The binder, a nanobody, covered a largely helical surface of an anti-sigma factor antagonist from Cyanophyceae. Small polar residues lay beside a hydrophobic patch, with positive charges along one edge.

Target: MIKVIELSGILDGTQVDAFHQQIGEALETGASVILVDLEKVTFMDSSGLGALASAHKKVRAAGKRLSFCSIGEQVKILFELTSMDQVFEVFPNREAFDQTVLSGAVS

Starting nanobody: QVQLQESGGGLVQAGGSLRLSCKASGITFSDYLMTWYRQAPGKERELVALITSDGVTYTVDSVKGRFTISRDNVQNTVYLEMNNLKPEDTAVYYCNALNSGTFEIYWGQGTQVTVSS

Predicted structure:
């Protein structure tokens, strides 16, 4: 089961609790893959990055897959400068994710 | 003038422990995401651990359970507690400070960690 979580706007400390609740609910409902769609996120600060890192740890601890897609330029730079681009699985868009995951390929 | 000063490196036997420190000056430390990197001879620099400005941590799998990152915003210092050290942990360890809003980024000069078998 794949669960998609769409975030928007400024991903900062104000969105952390809601995001973690969405991750928890996806895991409770039996998601094996969670995709976080960042297409509508325009800016992310250190608290936002921390929320993504915490979700990554939690989903991996449950033995499940967490992926991201459609990151904007500011988010891309933040991931690169923190080397989290080497940790997070990021697809350029939803279509690329669908082609990889729905075709039975898992990376 | 911005400075990141690493200390606490040295030579240690396998199974031993070290605590690295990185003291920052010239920045508003609490605004910065702090990261430890390491670079072994002939290898690319690699992420070891990071800690966000609000204290969320991430540690790579190869050192998970052995290394712990922490920060003290009063002392403007980030730490890397390294336990159960292995020869493959031998590297120069670098401290990094990043402001996620401005992308200001600073590096320390590095401290050598050598783990003998």
């Amino acid at each position: 089961m794949i669960k998609v979580i769409e975030l928007s706007g400024i991903l900062d400390g104000t969105q952390v609790d809601a995001f973690h609740q969405q991750i928890g609910e996806a895991l409770e409902t039996g998601a094996s893959v969670i995709l976080v769609d960042l297409e509508k996120v325009t800016f992310m600060d250190s608290s936002g990055l921390g929320a993504l890192a915490s979700a990554h740890k939690k989903v991996r601890a449950a033995g499940k897959r967490l992926s991201f897609c459609s990151i904007g330029e500011q988010v891309k730079i933040l991931f690169e400068l923190t080397s989290m681009d080497q940790v997070f699985e990021v697809f350029p868009n939803r279509e690329a994710f669908d082609q990889t995951v729905l075709s039975g390929a898992v990376s | 003038q911005v400075q990141l000063q690493e200390s606490g490196g040295g030579l240690v036997q396998a199974g031993g422990s070290l605590r690295l420190s990185c003291k920052a000056s010239g920045i508003t430390f609490s605004d910065y995401l702090m990261t430890w990197y390491r670079q072994a001879p002939g290898k690319e620099r690699e992420l070891v651990a990071l800690i966000t400005s609000d204290g969320v941590t991430y540690t790579v799998d190869s050192v998970k359970g052995r290394f712990t990152i922490s920060r003290d915003n009063v002392q403007n210092t980030v730490y890397l507690e390294m336990n159960n050290l292995k020869p493959e942990d031998t590297a120069v360890y670098y401290c990094n400070a990043l402001n996620s809003g401005t992308f200001e980024i600073y590096w320390g000069q590095g401290t050598q960690v050598t783990v003998s078998s």

Every structure and binding outcome here was computed, with no affinity measurement behind it. Residues are numbered sequentially along each chain, not by an antibody scheme. Each mutant was compared with the parent sequence, meaning the best design up to that point.

## Mutant 1: L98R

The binder's L98, in CDR3, rested against target L81. Mutant L98R showed greatly diminished predicted binding, with no reliable model of the complex. A long, charged arginine probably suited this hydrophobic spot poorly.

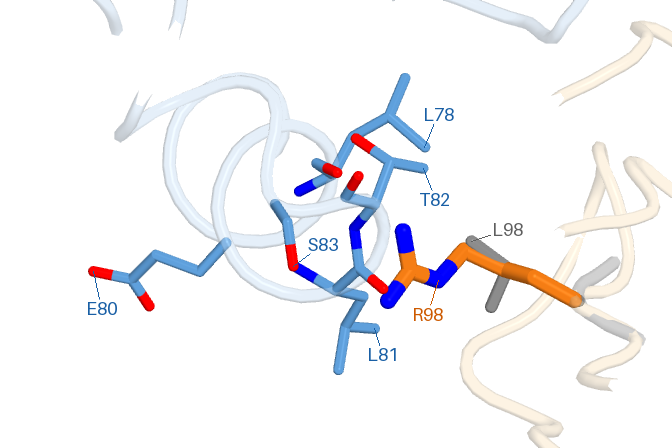
L98R overlaid on the parent's pose near target L78, L81 and T82, with the old side chain gray, the new one orange and target residues blue. In every panel, a dashed line is a polar contact in that particular model; the text follows the consensus of the predictions, so the two can differ.

## Mutant 2: S100T

In CDR3, S100 touched target D45, S46 and L78 and hydrogen-bonded to the S46 backbone. What S100T did was boost predicted binding. Threonine kept the hydrogen bond and the packing on S46 and L78, where its extra methyl group may have improved the fit. The edit joined the parent sequence.

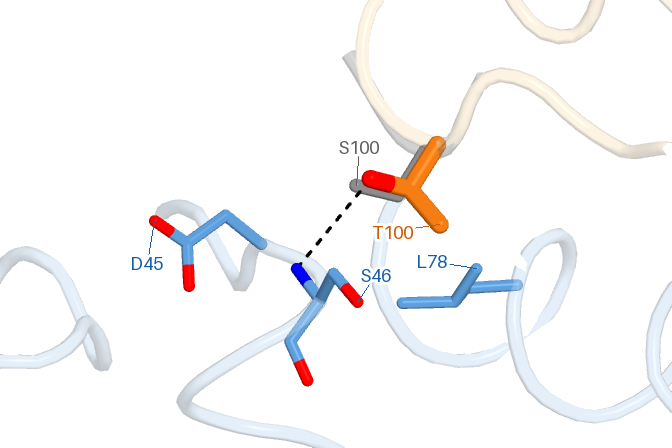
S100T with target D45, S46 and L78.

## Mutant 3: T52S

T52, in CDR2, only grazed target S46 and G50. The predicted outcome of T52S was a large loss, leaving the binder's placement uncertain. Such faint contacts did not explain this; perhaps the branched threonine supported the loop's shape.

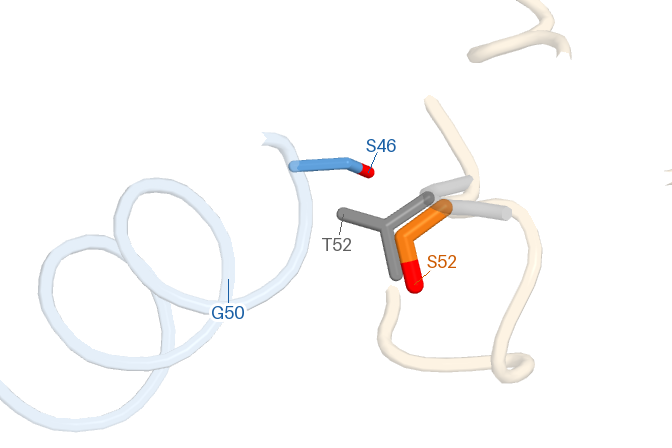
T52S overlaid on the parent's pose beside target S46 and G50.

## Mutant 4: Y58M

The CDR2 residue Y58 lay against target K57, M84 and V87. Given Y58M, the binder was expected to bind about as before, and the parent sequence stayed. Methionine kept M84 and V87 and traded K57 for H56, suggesting that an aromatic ring was optional.

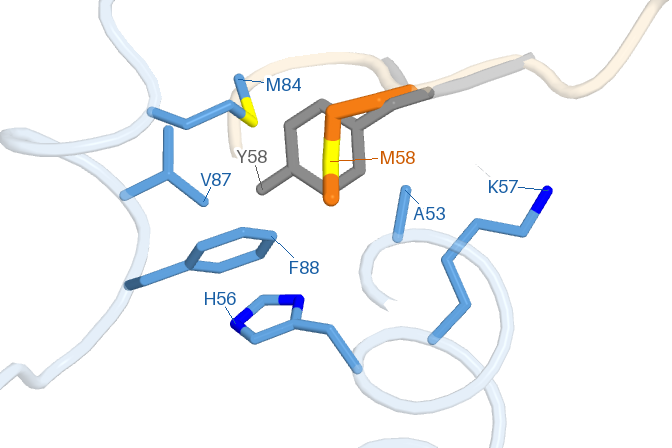
Y58M with target H56, K57, M84 and V87.

## Mutant 5: T57Q

The backbone of binder T57, in CDR2, hydrogen-bonded to target K57. Adding T57Q made no real difference to modelled binding, so it was not kept. Glutamine had no lasting contact with the target, which suggested that the bond contributed little.

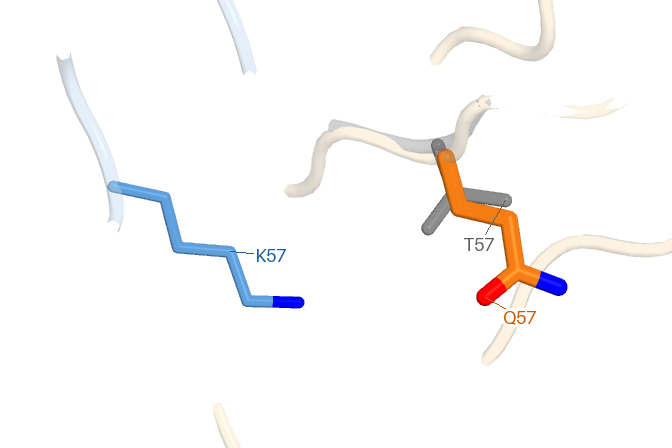
T57Q beside target K57.

## Mutant 6: Y58A

Y58A shortened the tyrosine that covered target K57, M84 and V87. The mutant's predicted binding was severely diminished, and no dependable complex emerged. Unlike methionine, alanine was probably too small to cover these hydrophobic side chains.

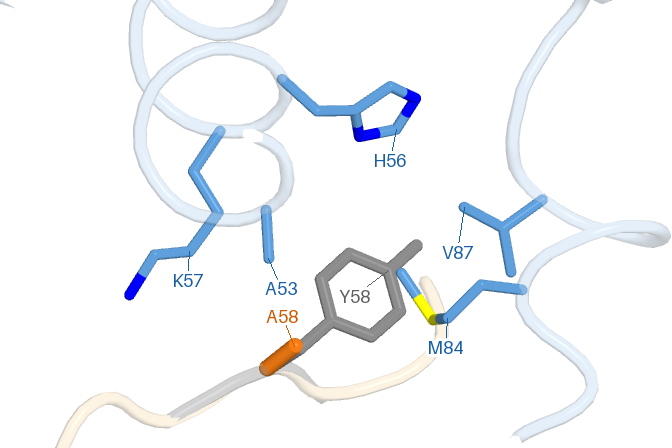
Y58A overlaid on the parent's pose near target K57, M84 and V87.

## Mutant 7: Y58I

Y58I put a branched side chain in place of the same ring on target K57, M84 and V87. It left predicted binding essentially as it was, and tyrosine stayed. Isoleucine met target A53 and M84, while binder L50 gained a contact with target T82. The position seemed to need hydrophobic bulk more than one exact shape.

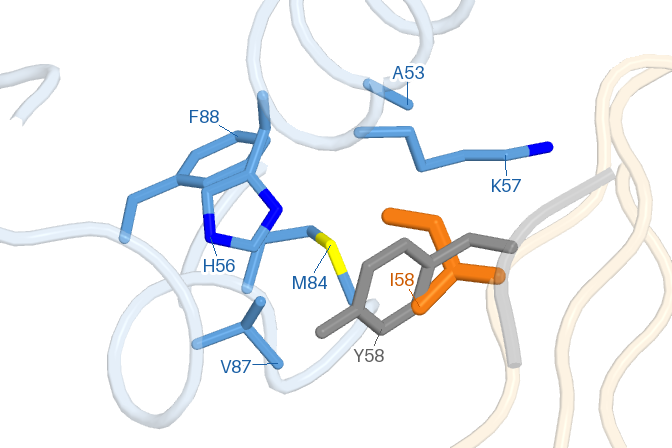
Y58I with target A53, K57, M84 and V87.

## Mutant 8: S53G

In CDR2, S53 hydrogen-bonded to target S46 through both backbone and side chain. The computed outcome of S53G was a loss. Glycine hardly reached S46, probably because it lacked the hydroxyl and made the loop more flexible.

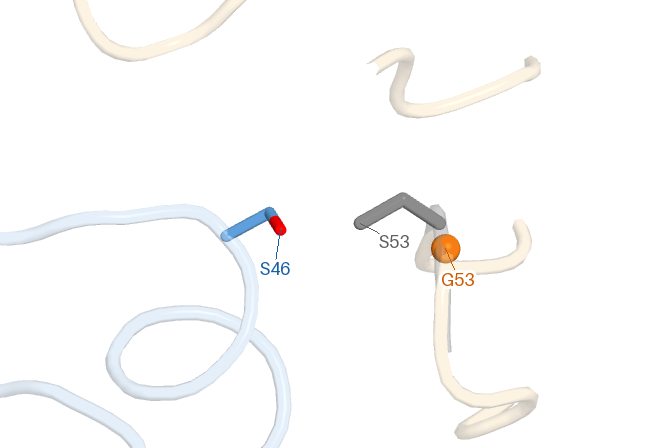
S53G beside target S46.

## Mutant 9: F103Y

F103, in CDR3, nestled against target Q74, I77, L78 and L81. Given F103Y, the binder was expected to bind much the same, and phenylalanine was retained. Tyrosine hydrogen-bonded to Q74 and kept L78 and L81 but lost I77, so the polar gain may have offset the lost packing.

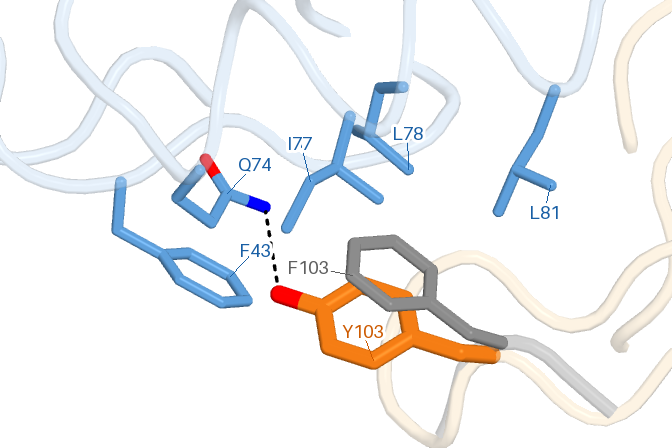
F103Y with target Q74, I77, L78 and L81.

## Mutant 10: L98F

L98F enlarged the leucine that touched target L81. Adding it made modelled binding much weaker, with no trustworthy binding orientation. Since arginine had fared similarly, limited room seemed a likelier explanation than charge alone.

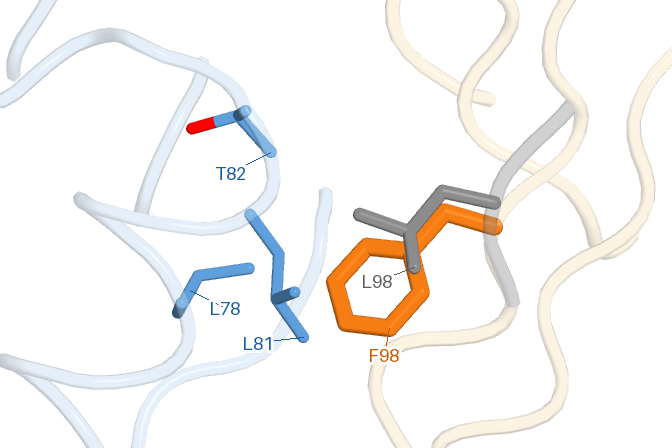
L98F overlaid on the parent's pose near target L78, L81 and T82.

## Mutant 11: D54T

The binder's D54, in CDR2, hydrogen-bonded to target S47. Mutant D54T showed sharply diminished predicted binding and could not be placed with confidence. Threonine may have been unable to replace the carboxylate in accepting that bond or in stabilizing the loop's turn.

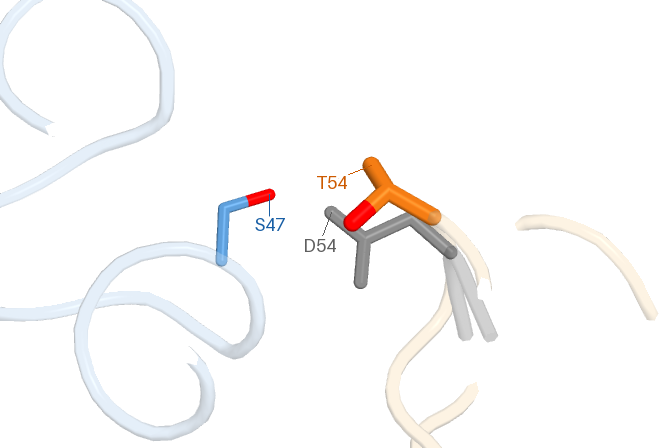
D54T beside target S47.

## Mutant 12: G101Y

G101, in CDR3, made no consistent contact with the target. What G101Y did was raise predicted binding. Tyrosine packed against target F43 and D45 and hydrogen-bonded to D45, apparently extending the interface onto a loop that offered both aromatic and polar partners. The parent sequence now carried S100T and G101Y.

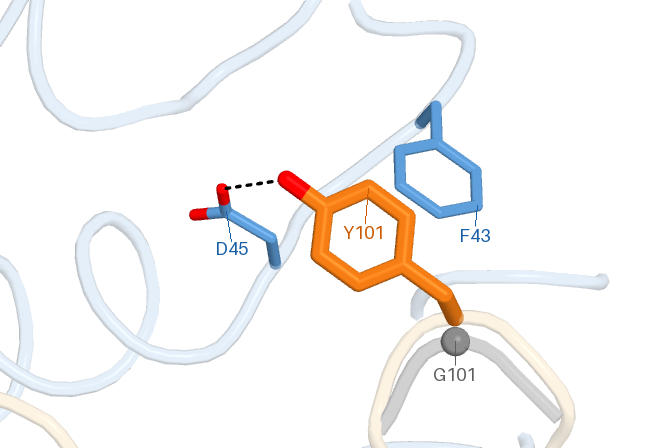
G101Y with target F43 and D45.

## Mutant 13: S53T

S53T added a methyl group to the serine that made backbone and side-chain hydrogen bonds to target S46. The predicted outcome was an improvement. Threonine kept both bonds and also packed against S46, a likely source of the gain. This edit entered the parent sequence too.

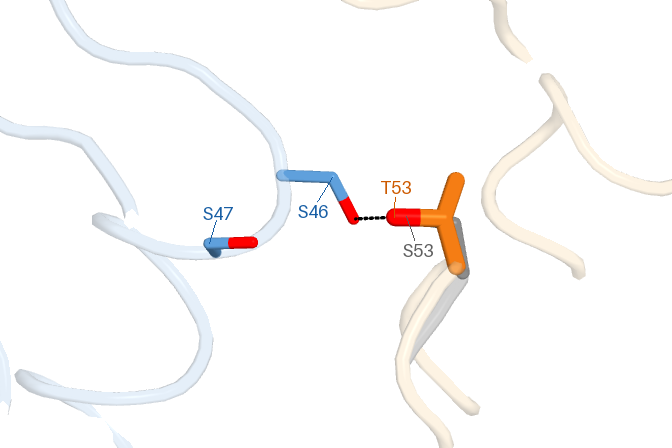
S53T with target S46 and S47.

## Mutant 14: T100K

Binder T100 now touched target D45, S46 and L78 and hydrogen-bonded to the S46 backbone. Given T100K, the binder was expected to bind far worse, and the model offered no convincing arrangement. Despite the nearby acidic D45, lysine was probably too long for a site that had accommodated serine and threonine.

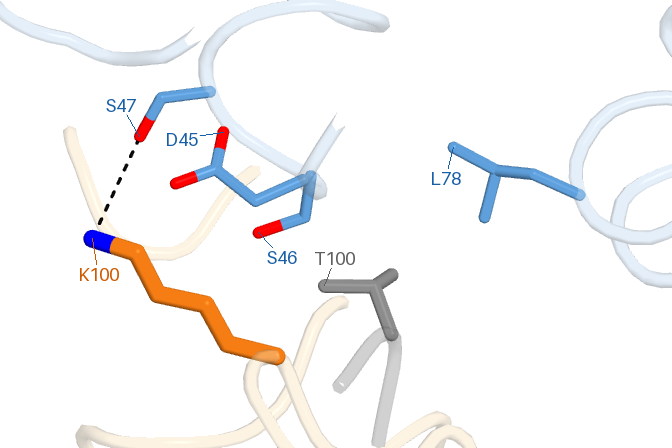
T100K with target D45, S46 and L78.

## Mutant 15: T53N

Binder T53 pressed against target S46 and hydrogen-bonded to it through backbone and side chain. Adding T53N made modelled binding weaker. Asparagine preserved the bonds but lost the packing, and binder D54 stopped packing on target S47. Threonine's advantage thus appeared to be close fit on top of hydrogen bonding.

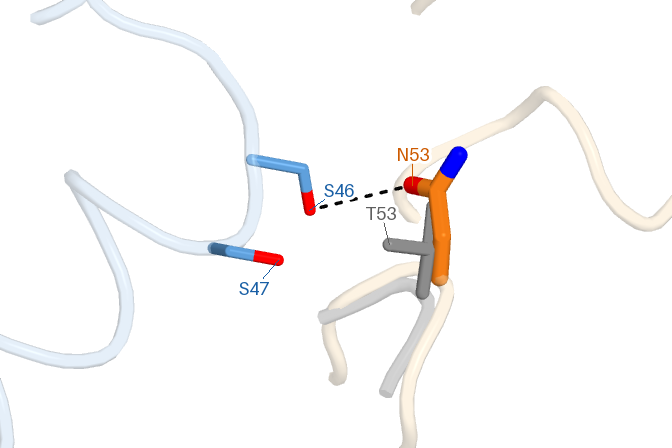
T53N with target S46 and S47.

## Mutant 16: T52Q

T52Q lengthened the threonine that brushed target S46 and G50. The mutant's predicted binding was greatly diminished, and its position on the target was unresolved. The contacts again gave little explanation, but losses with both a smaller and a larger residue suggested that CDR2 depended on threonine's shape.

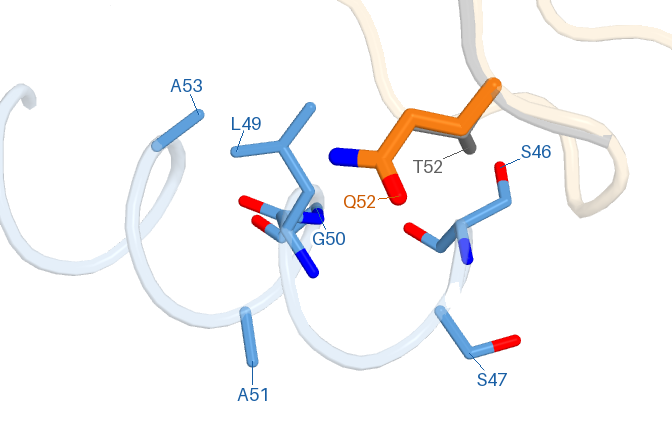
T52Q overlaid on the parent's pose near target S46, S47 and G50.

## The final design and the target's preferences

The best design carried S53T, S100T and G101Y. It was predicted to bind far better than the starting nanobody, with a confidently modelled interface.

Final nanobody: QVQLQESGGGLVQAGGSLRLSCKASGITFSDYLMTWYRQAPGKERELVALITTDGVTYTVDSVKGRFTISRDNVQNTVYLEMNNLKPEDTAVYYCNALNTYTFEIYWGQGTQVTVSS

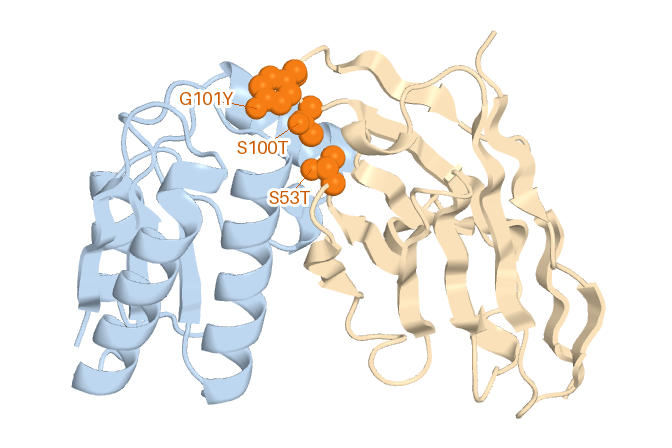
The final complex, with the target pale blue, the binder pale orange and side chains that differ from the start as orange spheres.

Around target S46 and S47, the predictions favored compact hydrogen-bonding side chains on the binder: threonine at 53 and 100, and aspartate at 54. They also favored keeping T52 despite its faint contacts, and placing tyrosine at 101 to reach target F43 and D45.

On the hydrophobic patch, they favored leucine at binder position 98 against target L81, phenylalanine or tyrosine at 103 against target L78 and L81, and a sizeable hydrophobic residue at 58 over target M84. Binder L33, Y37, L47 and L50 also met target residues 81 to 84, and binder D61 formed a salt bridge with target R60, but none of these was varied.

The binder edits to avoid, by these predictions, were larger residues at 98, lysine at 100, alanine at 58, glycine or asparagine at 53, threonine at 54, and either serine or glutamine at 52.